Changing a nanobody against an Anaerolineales response regulator

The target is a response regulator from Anaerolineales, possibly a single domain of it, and the binder is a nanobody. Every complex described here is a computed model, and every outcome is a prediction rather than a measurement.

Target sequence: MSLNTQSTILIVEDDPVIRGIIELNLVDEGYDVLSAEDGLEGVRAATEKQPGIILMDMRLPNITGWEATRRLKARRETSSIPIIALTAQSTSKDLRRCFDAGCDAFMTKPIQFAQLFTKIEMLLNRSANLIE

Starting nanobody: EVQLVESGGGLVQPGGSLRLSCAASGRTSSISQVGWFRQAPGQEREFVALIEIGGGSTDYSDSAKGRFTISRDNAKNTVYLQMNSLKPEDTGVYFCAAYVDILEDTFYWGQGTQVTVSS

Residues are numbered sequentially along each chain, not by an antibody scheme. The starting design gathers around target Phe99, which meets binder Gln33 in CDR1, Leu50 in CDR2, Ala97, Tyr99 and Phe107 in CDR3, and framework Phe37 and Trp109. CDR3 also runs along a target strand, with binder Asp105 and Phe107 making backbone hydrogen bonds to target Phe106 and Asp104, respectively. Elsewhere, binder Asp59 forms a salt bridge with target Arg96, and binder Tyr108 hydrogen-bonds to target Arg126. Each mutant is built from the running best, which is initially this design.

1. p.Ala97Gly + p.Asp105Thr on the target: a large predicted improvement. Binder Thr105 keeps the backbone pairing with target Phe106 and adds hydrogen bonds to that residue's backbone and to target Lys119. Threonine suits extended strands and, unlike aspartate, offers a hydrogen-bond donor, which may explain the gain. Binder Gly97 only grazes target Phe99, from which binder Gln33 and Tyr99 also withdraw, while binder Phe37 reaches target Asp100. Neither change can be credited alone, and both carry forward.

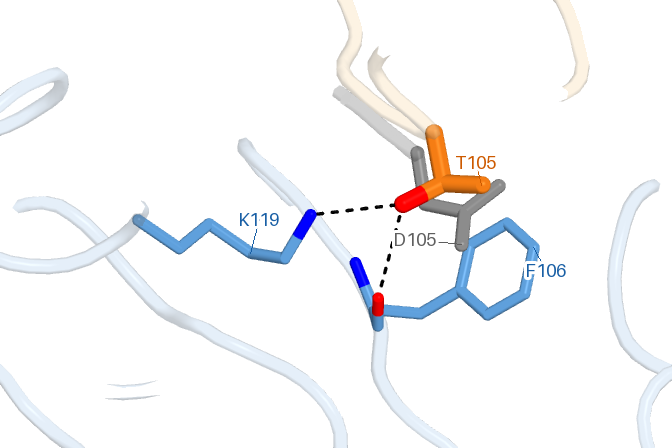
The change p.Asp105Thr beside target Phe106 and Lys119, with the old side chain in gray, the new one in orange and target residues in blue. In every panel, a dashed line is a polar contact in that particular model; the text counts only contacts that most of the models share.

2. Basically, p.Gly97Ile + p.Phe107Arg pushes predicted binding steeply downward. In the running best, binder Phe107 lies against target Leu95, Cys98, Phe99 and the stretch from Cys103 to Phe106. The mutant cannot be placed reliably, so its contacts are unknown. Arginine would bring a charge into a largely nonpolar patch, and isoleucine may crowd target Phe99. Both changes are dropped.

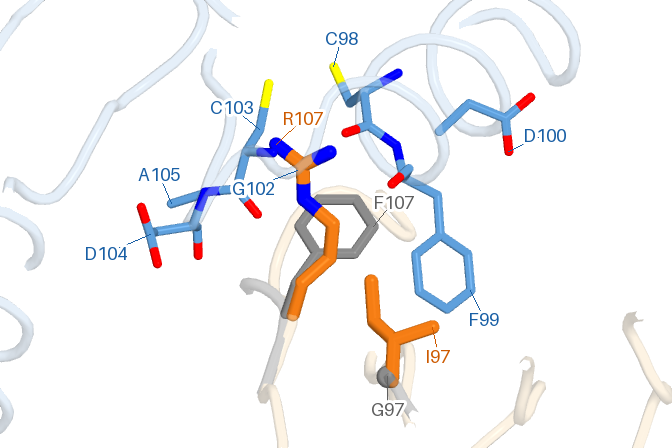
The changes p.Gly97Ile + p.Phe107Arg, laid onto the earlier design's pose, with target Cys98, Phe99, Cys103 and Asp104.

3. p.Thr105Val + p.Phe107His versus the running best: much weaker by prediction. No dependable model of the complex emerges. Valine has threonine's shape but lacks its hydroxyl, so it probably forfeits side-chain hydrogen bonding near target Phe106 and Lys119. Histidine keeps a ring at binder position 107, but a smaller and more polar one that may suit the patch around target Phe99 poorly. The running best stands.

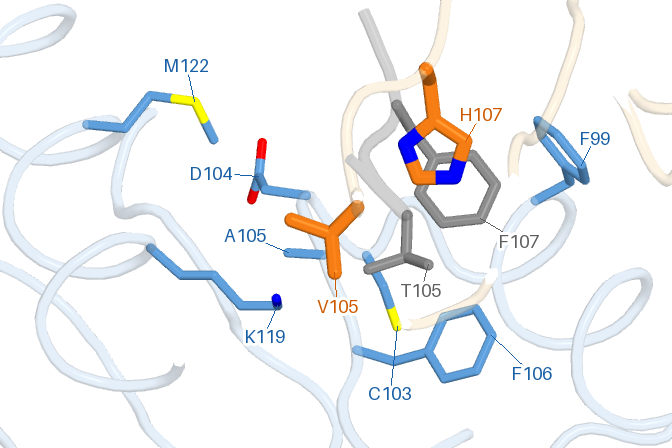
The changes p.Thr105Val + p.Phe107His among target Phe99, Asp104, Phe106 and Lys119.

4. The binder with p.Gly97Met + p.Thr105Leu is expected to bind the target far less avidly than the running best. Its position on the target is uncertain. Leucine has no hydroxyl to offer target Phe106 or Lys119, and methionine adds a long side chain where glycine takes up almost no room beside target Phe99. Either could account for the loss, and neither is kept.

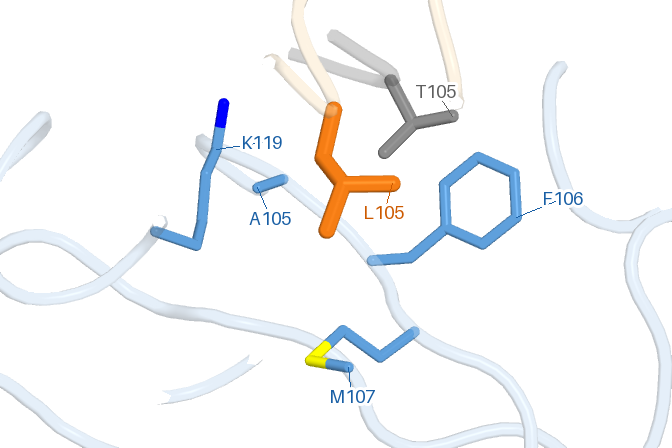
The change p.Thr105Leu with target Ala105, Phe106, Met107 and Lys119.

5. A note on p.Gly97Ser + p.Tyr99Phe: it greatly weakens predicted affinity for the target. Binder Ser97 now rests against target Phe99. The new phenylalanine at binder position 99 keeps the tyrosine's contacts with target Leu95 and Phe106 and also reaches target Phe99. These contacts do not explain the loss, a reminder that touching more of the target need not make a better design. The pair is discarded.

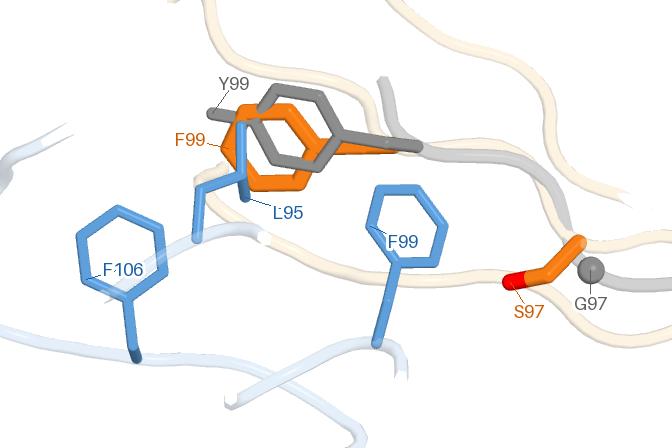
The changes p.Gly97Ser + p.Tyr99Phe next to target Leu95, Phe99 and Phe106.

6. p.Ala98Gly + p.Tyr108Ile on the target: a severe predicted impairment. Binder Tyr108 lies against target Arg126 and hydrogen-bonds to it in the running best, whereas binder Ala98 hardly meets target Phe99. The mutant gives no trustworthy placement. Isoleucine has neither a ring nor a hydroxyl for the arginine, and a glycine next to binder Gly97 might loosen the base of CDR3. Neither change goes forward.

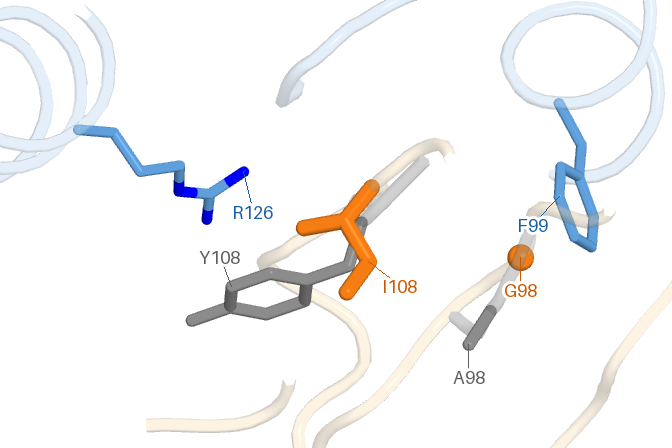
The changes p.Ala98Gly + p.Tyr108Ile, superimposed on the earlier design's pose, with target Phe99 and Arg126.

7. In short, p.Leu50Phe + p.Asp59Ala drives computed binding far downward. Alanine cannot maintain the salt bridge from binder Asp59 to target Arg96, and phenylalanine may be too bulky where binder Leu50 meets target Phe99. Both explanations are inferred from the old contacts, since the new complex is unresolved. The running best is unchanged.

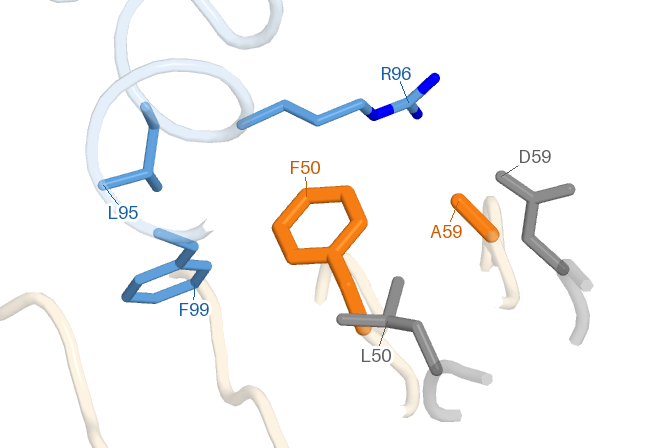
The changes p.Leu50Phe + p.Asp59Ala near target Leu95, Arg96 and Phe99.

8. p.Leu50Ile + p.Gly97Asn versus the running best: predicted to be far weaker. Both binder positions border target Phe99 beforehand, and no reliable contacts can be read afterward. Isoleucine is as large as leucine but branches closer to the backbone, which may spoil the fit. Asparagine adds both bulk and polarity near the target's ring. The changes are set aside.

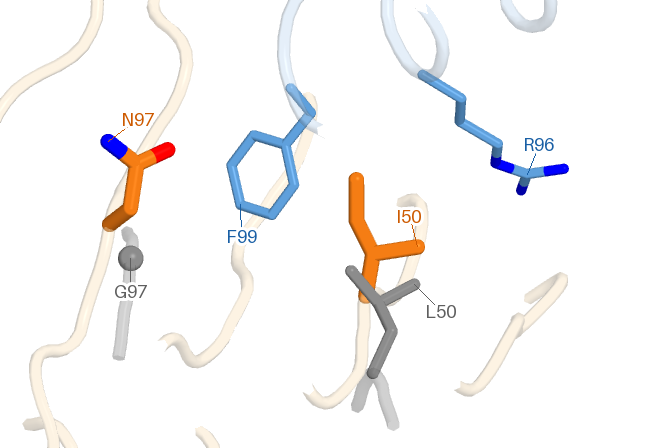
The changes p.Leu50Ile + p.Gly97Asn with target Arg96 and Phe99.

9. The binder with p.Glu104Phe + p.Thr106Phe is predicted to hold the target much less avidly than the running best. Before the changes, binder Glu104 has a backbone hydrogen bond with target Lys119, while binder Thr106 touches target Ala105 and hydrogen-bonds to target Arg126. The mutant finds no convincing position. Replacing both polar side chains with nonpolar rings may disturb this stretch of CDR3, although the pair does not reveal which change matters more. Neither is retained.

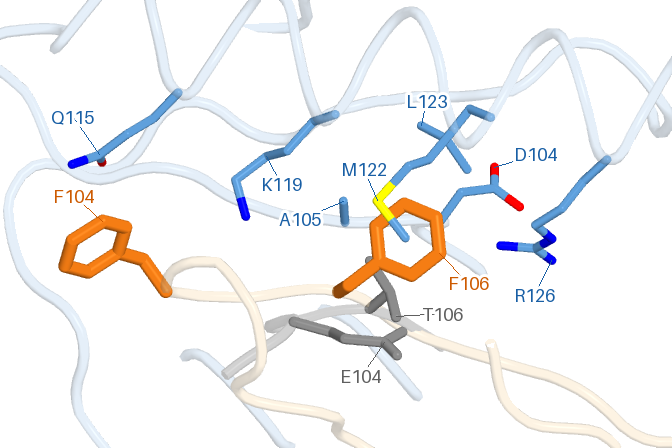
The changes p.Glu104Phe + p.Thr106Phe beside target Ala105, Lys119, Met122 and Arg126.

10. A note on p.Leu50Trp + p.Glu104Phe: it sharply lowers computed affinity. The modelled complex is again too uncertain to read. Tryptophan may overfill the space that binder Leu50 occupies against target Phe99. Phenylalanine at binder position 104 is shared with the previous mutant, which makes it a suspect, although a backbone bond to target Lys119 would not in itself require glutamate. The running best stays.

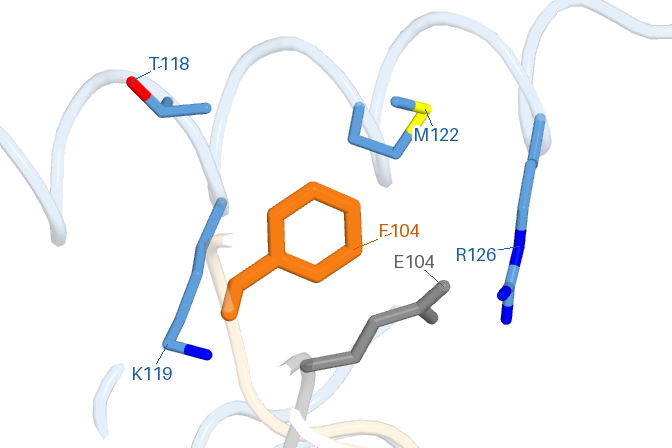
The change p.Glu104Phe with target Thr118, Lys119, Met122 and Arg126.

11. p.Ala98Trp + p.Thr106Tyr on the target: a predicted improvement. Binder Tyr106 gives up threonine's hydrogen bond to target Arg126, keeps contact with target Ala105 and extends onto Lys119, Met122 and Leu123 of a target helix. Its broad ring plausibly suits the nonpolar parts of those side chains, which suggests that a ring here was not the main problem in mutant 9. Binder Trp98, like the alanine before it, only brushes target Phe99. Elsewhere, binder Glu1 gains contact with target Met122, and binder Leu50 with target Arg96. Binder Tyr99 shifts from target Leu95 and Phe106 to target Phe99, and binder Thr105 loses its extra bond to the target Phe106 backbone. Both changes carry forward.

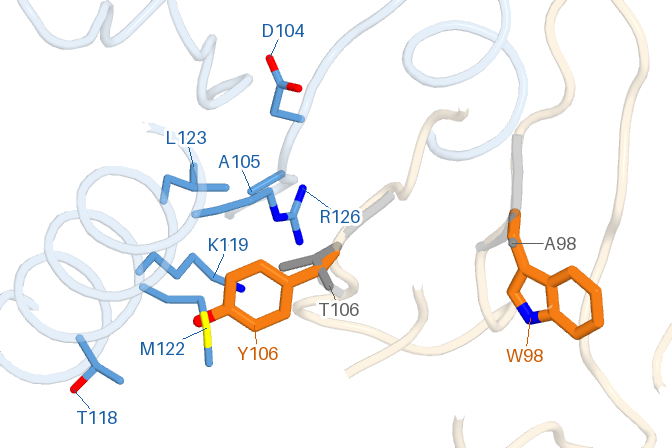
The changes p.Ala98Trp + p.Thr106Tyr with target Ala105, Lys119, Met122, Leu123 and Arg126.

12. Basically, p.Gly35Tyr + p.Tyr106Ile sends expected binding sharply downward. No credible arrangement of the complex is found. Isoleucine is probably too short to cover target Lys119, Met122 and Leu123 as tyrosine does. Binder Gly35 in CDR1 scarcely touches target Phe99, but that need not mean there is room for a tyrosine. Both changes are dropped.

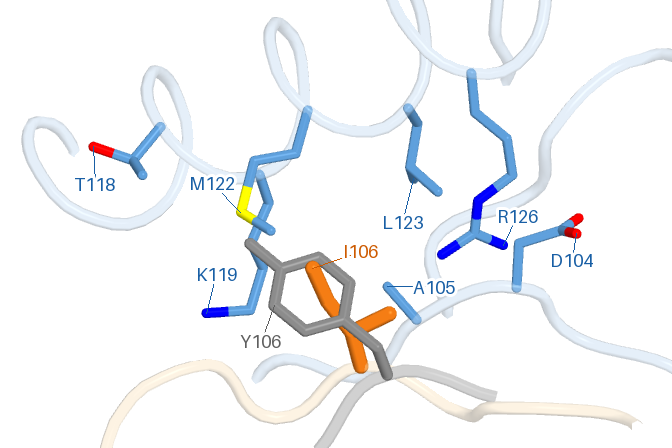
The change p.Tyr106Ile beside target Ala105, Lys119, Met122 and Leu123.

13. p.Trp98Ala + p.Leu103Lys versus the running best: stronger by prediction. Binder position 98 returns to alanine and stays marginal to target Phe99, while binder Lys103 rests on target Ser90 as leucine did. Binder Glu104 gains contact with target Met107, and binder Tyr106 loses target Ala105. These small shifts do not clearly explain the gain, though lysine may suit a polar loop better than leucine. The reversion suggests that tryptophan was dispensable in mutant 11. This mutant becomes the running best.

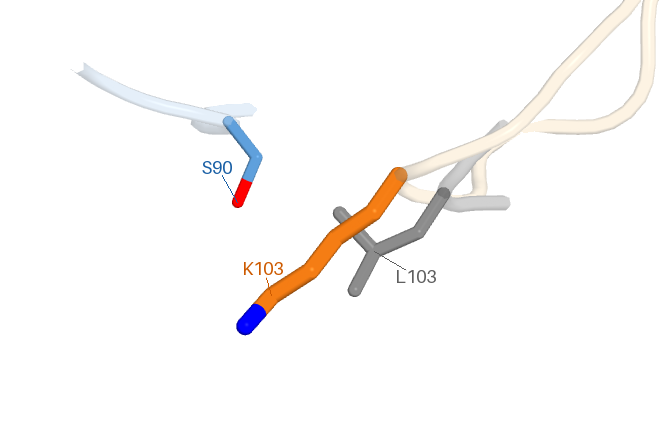
The change p.Leu103Lys next to target Ser90.

14. The binder with p.Leu50Pro + p.Tyr99Asn is expected to bind far less avidly than the running best. Binder Leu50 and Tyr99 both lean on target Phe99 beforehand, and the leucine also meets target Arg96. The mutant's contacts cannot be established. Proline may distort the binder's strand, and asparagine would replace an aromatic surface with a small polar group. Neither change is kept.

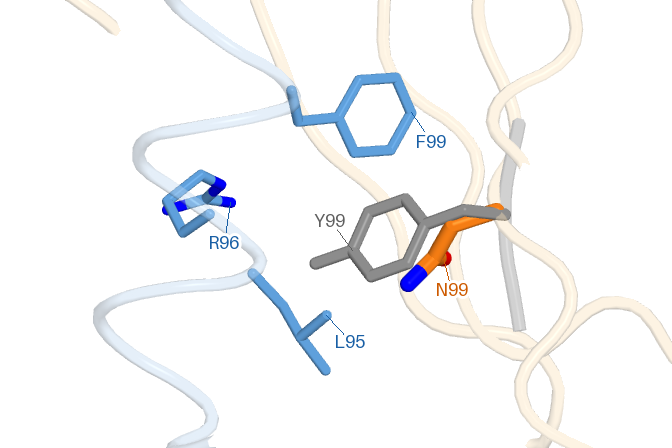
The change p.Tyr99Asn with target Leu95, Arg96 and Phe99.

15. A note on p.Tyr99Asp + p.Asp101Phe: it greatly reduces predicted affinity. In the running best, binder Tyr99 lies against target Phe99, and binder Asp101 hydrogen-bonds to target Ser92. The mutant has no reliable placement, but the chemistry looks mismatched at both sites, with a charge offered to an aromatic ring and a nonpolar ring to a serine. The running best stands.

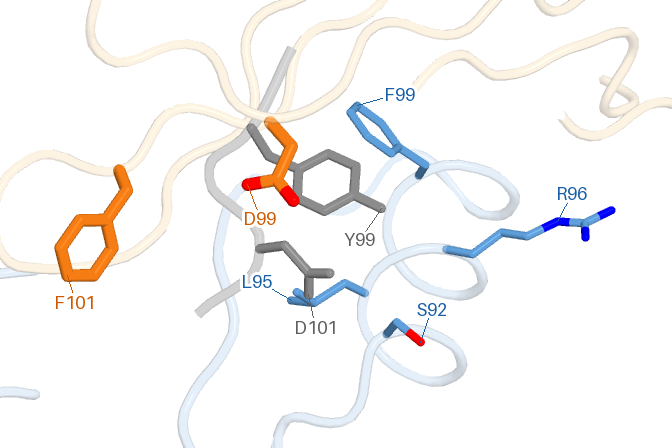
The changes p.Tyr99Asp + p.Asp101Phe near target Ser92, Leu95, Arg96 and Phe99.

The best design overall is mutant 13, which differs from the start by p.Ala97Gly + p.Leu103Lys + p.Asp105Thr + p.Thr106Tyr. Its interface is modelled with confidence, and its predicted binding is far better than that of the starting design.

Final nanobody: EVQLVESGGGLVQPGGSLRLSCAASGRTSSISQVGWFRQAPGQEREFVALIEIGGGSTDYSDSAKGRFTISRDNAKNTVYLQMNSLKPEDTGVYFCGAYVDIKETYFYWGQGTQVTVSS

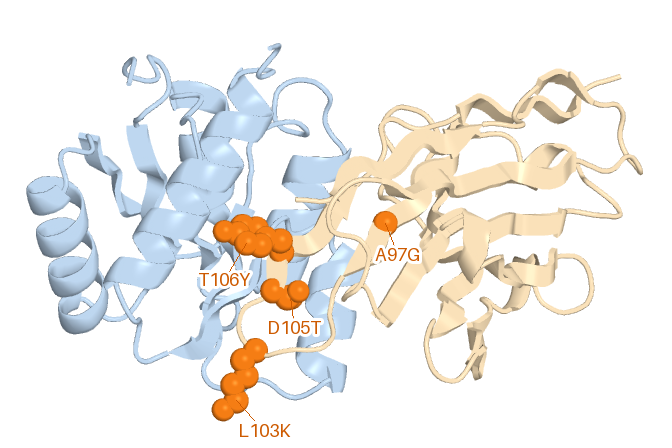
The whole final complex, with the target in pale blue, the binder in pale orange and the side chains that differ from the start as orange spheres.

The predictions favor a binder that surrounds target Phe99 with nonpolar and aromatic side chains, here binder Phe37, Leu50, Tyr99, Phe107 and Trp109, while pairing its CDR3 backbone with target Asp104 and Phe106. Within CDR3, they favor glycine at 97, a small hydroxyl-bearing residue at 105 and a tyrosine at 106 that reaches the target helix around Met122. They also favor a polar rim, with binder Asp59 at target Arg96, binder Asp101 and Lys103 at target Ser92 and Ser90, binder Glu104 at target Thr108, and binder Tyr108 at target Arg126.

The predictions argue against adding bulk at binder positions 35 and 97, reshaping Leu50, putting charged or small polar residues at 99 or 107, and making 104 or 105 purely nonpolar. Because the changes all come in pairs, and most unfavorable mutants lack a reliable structure, each of these single-position preferences remains an inference.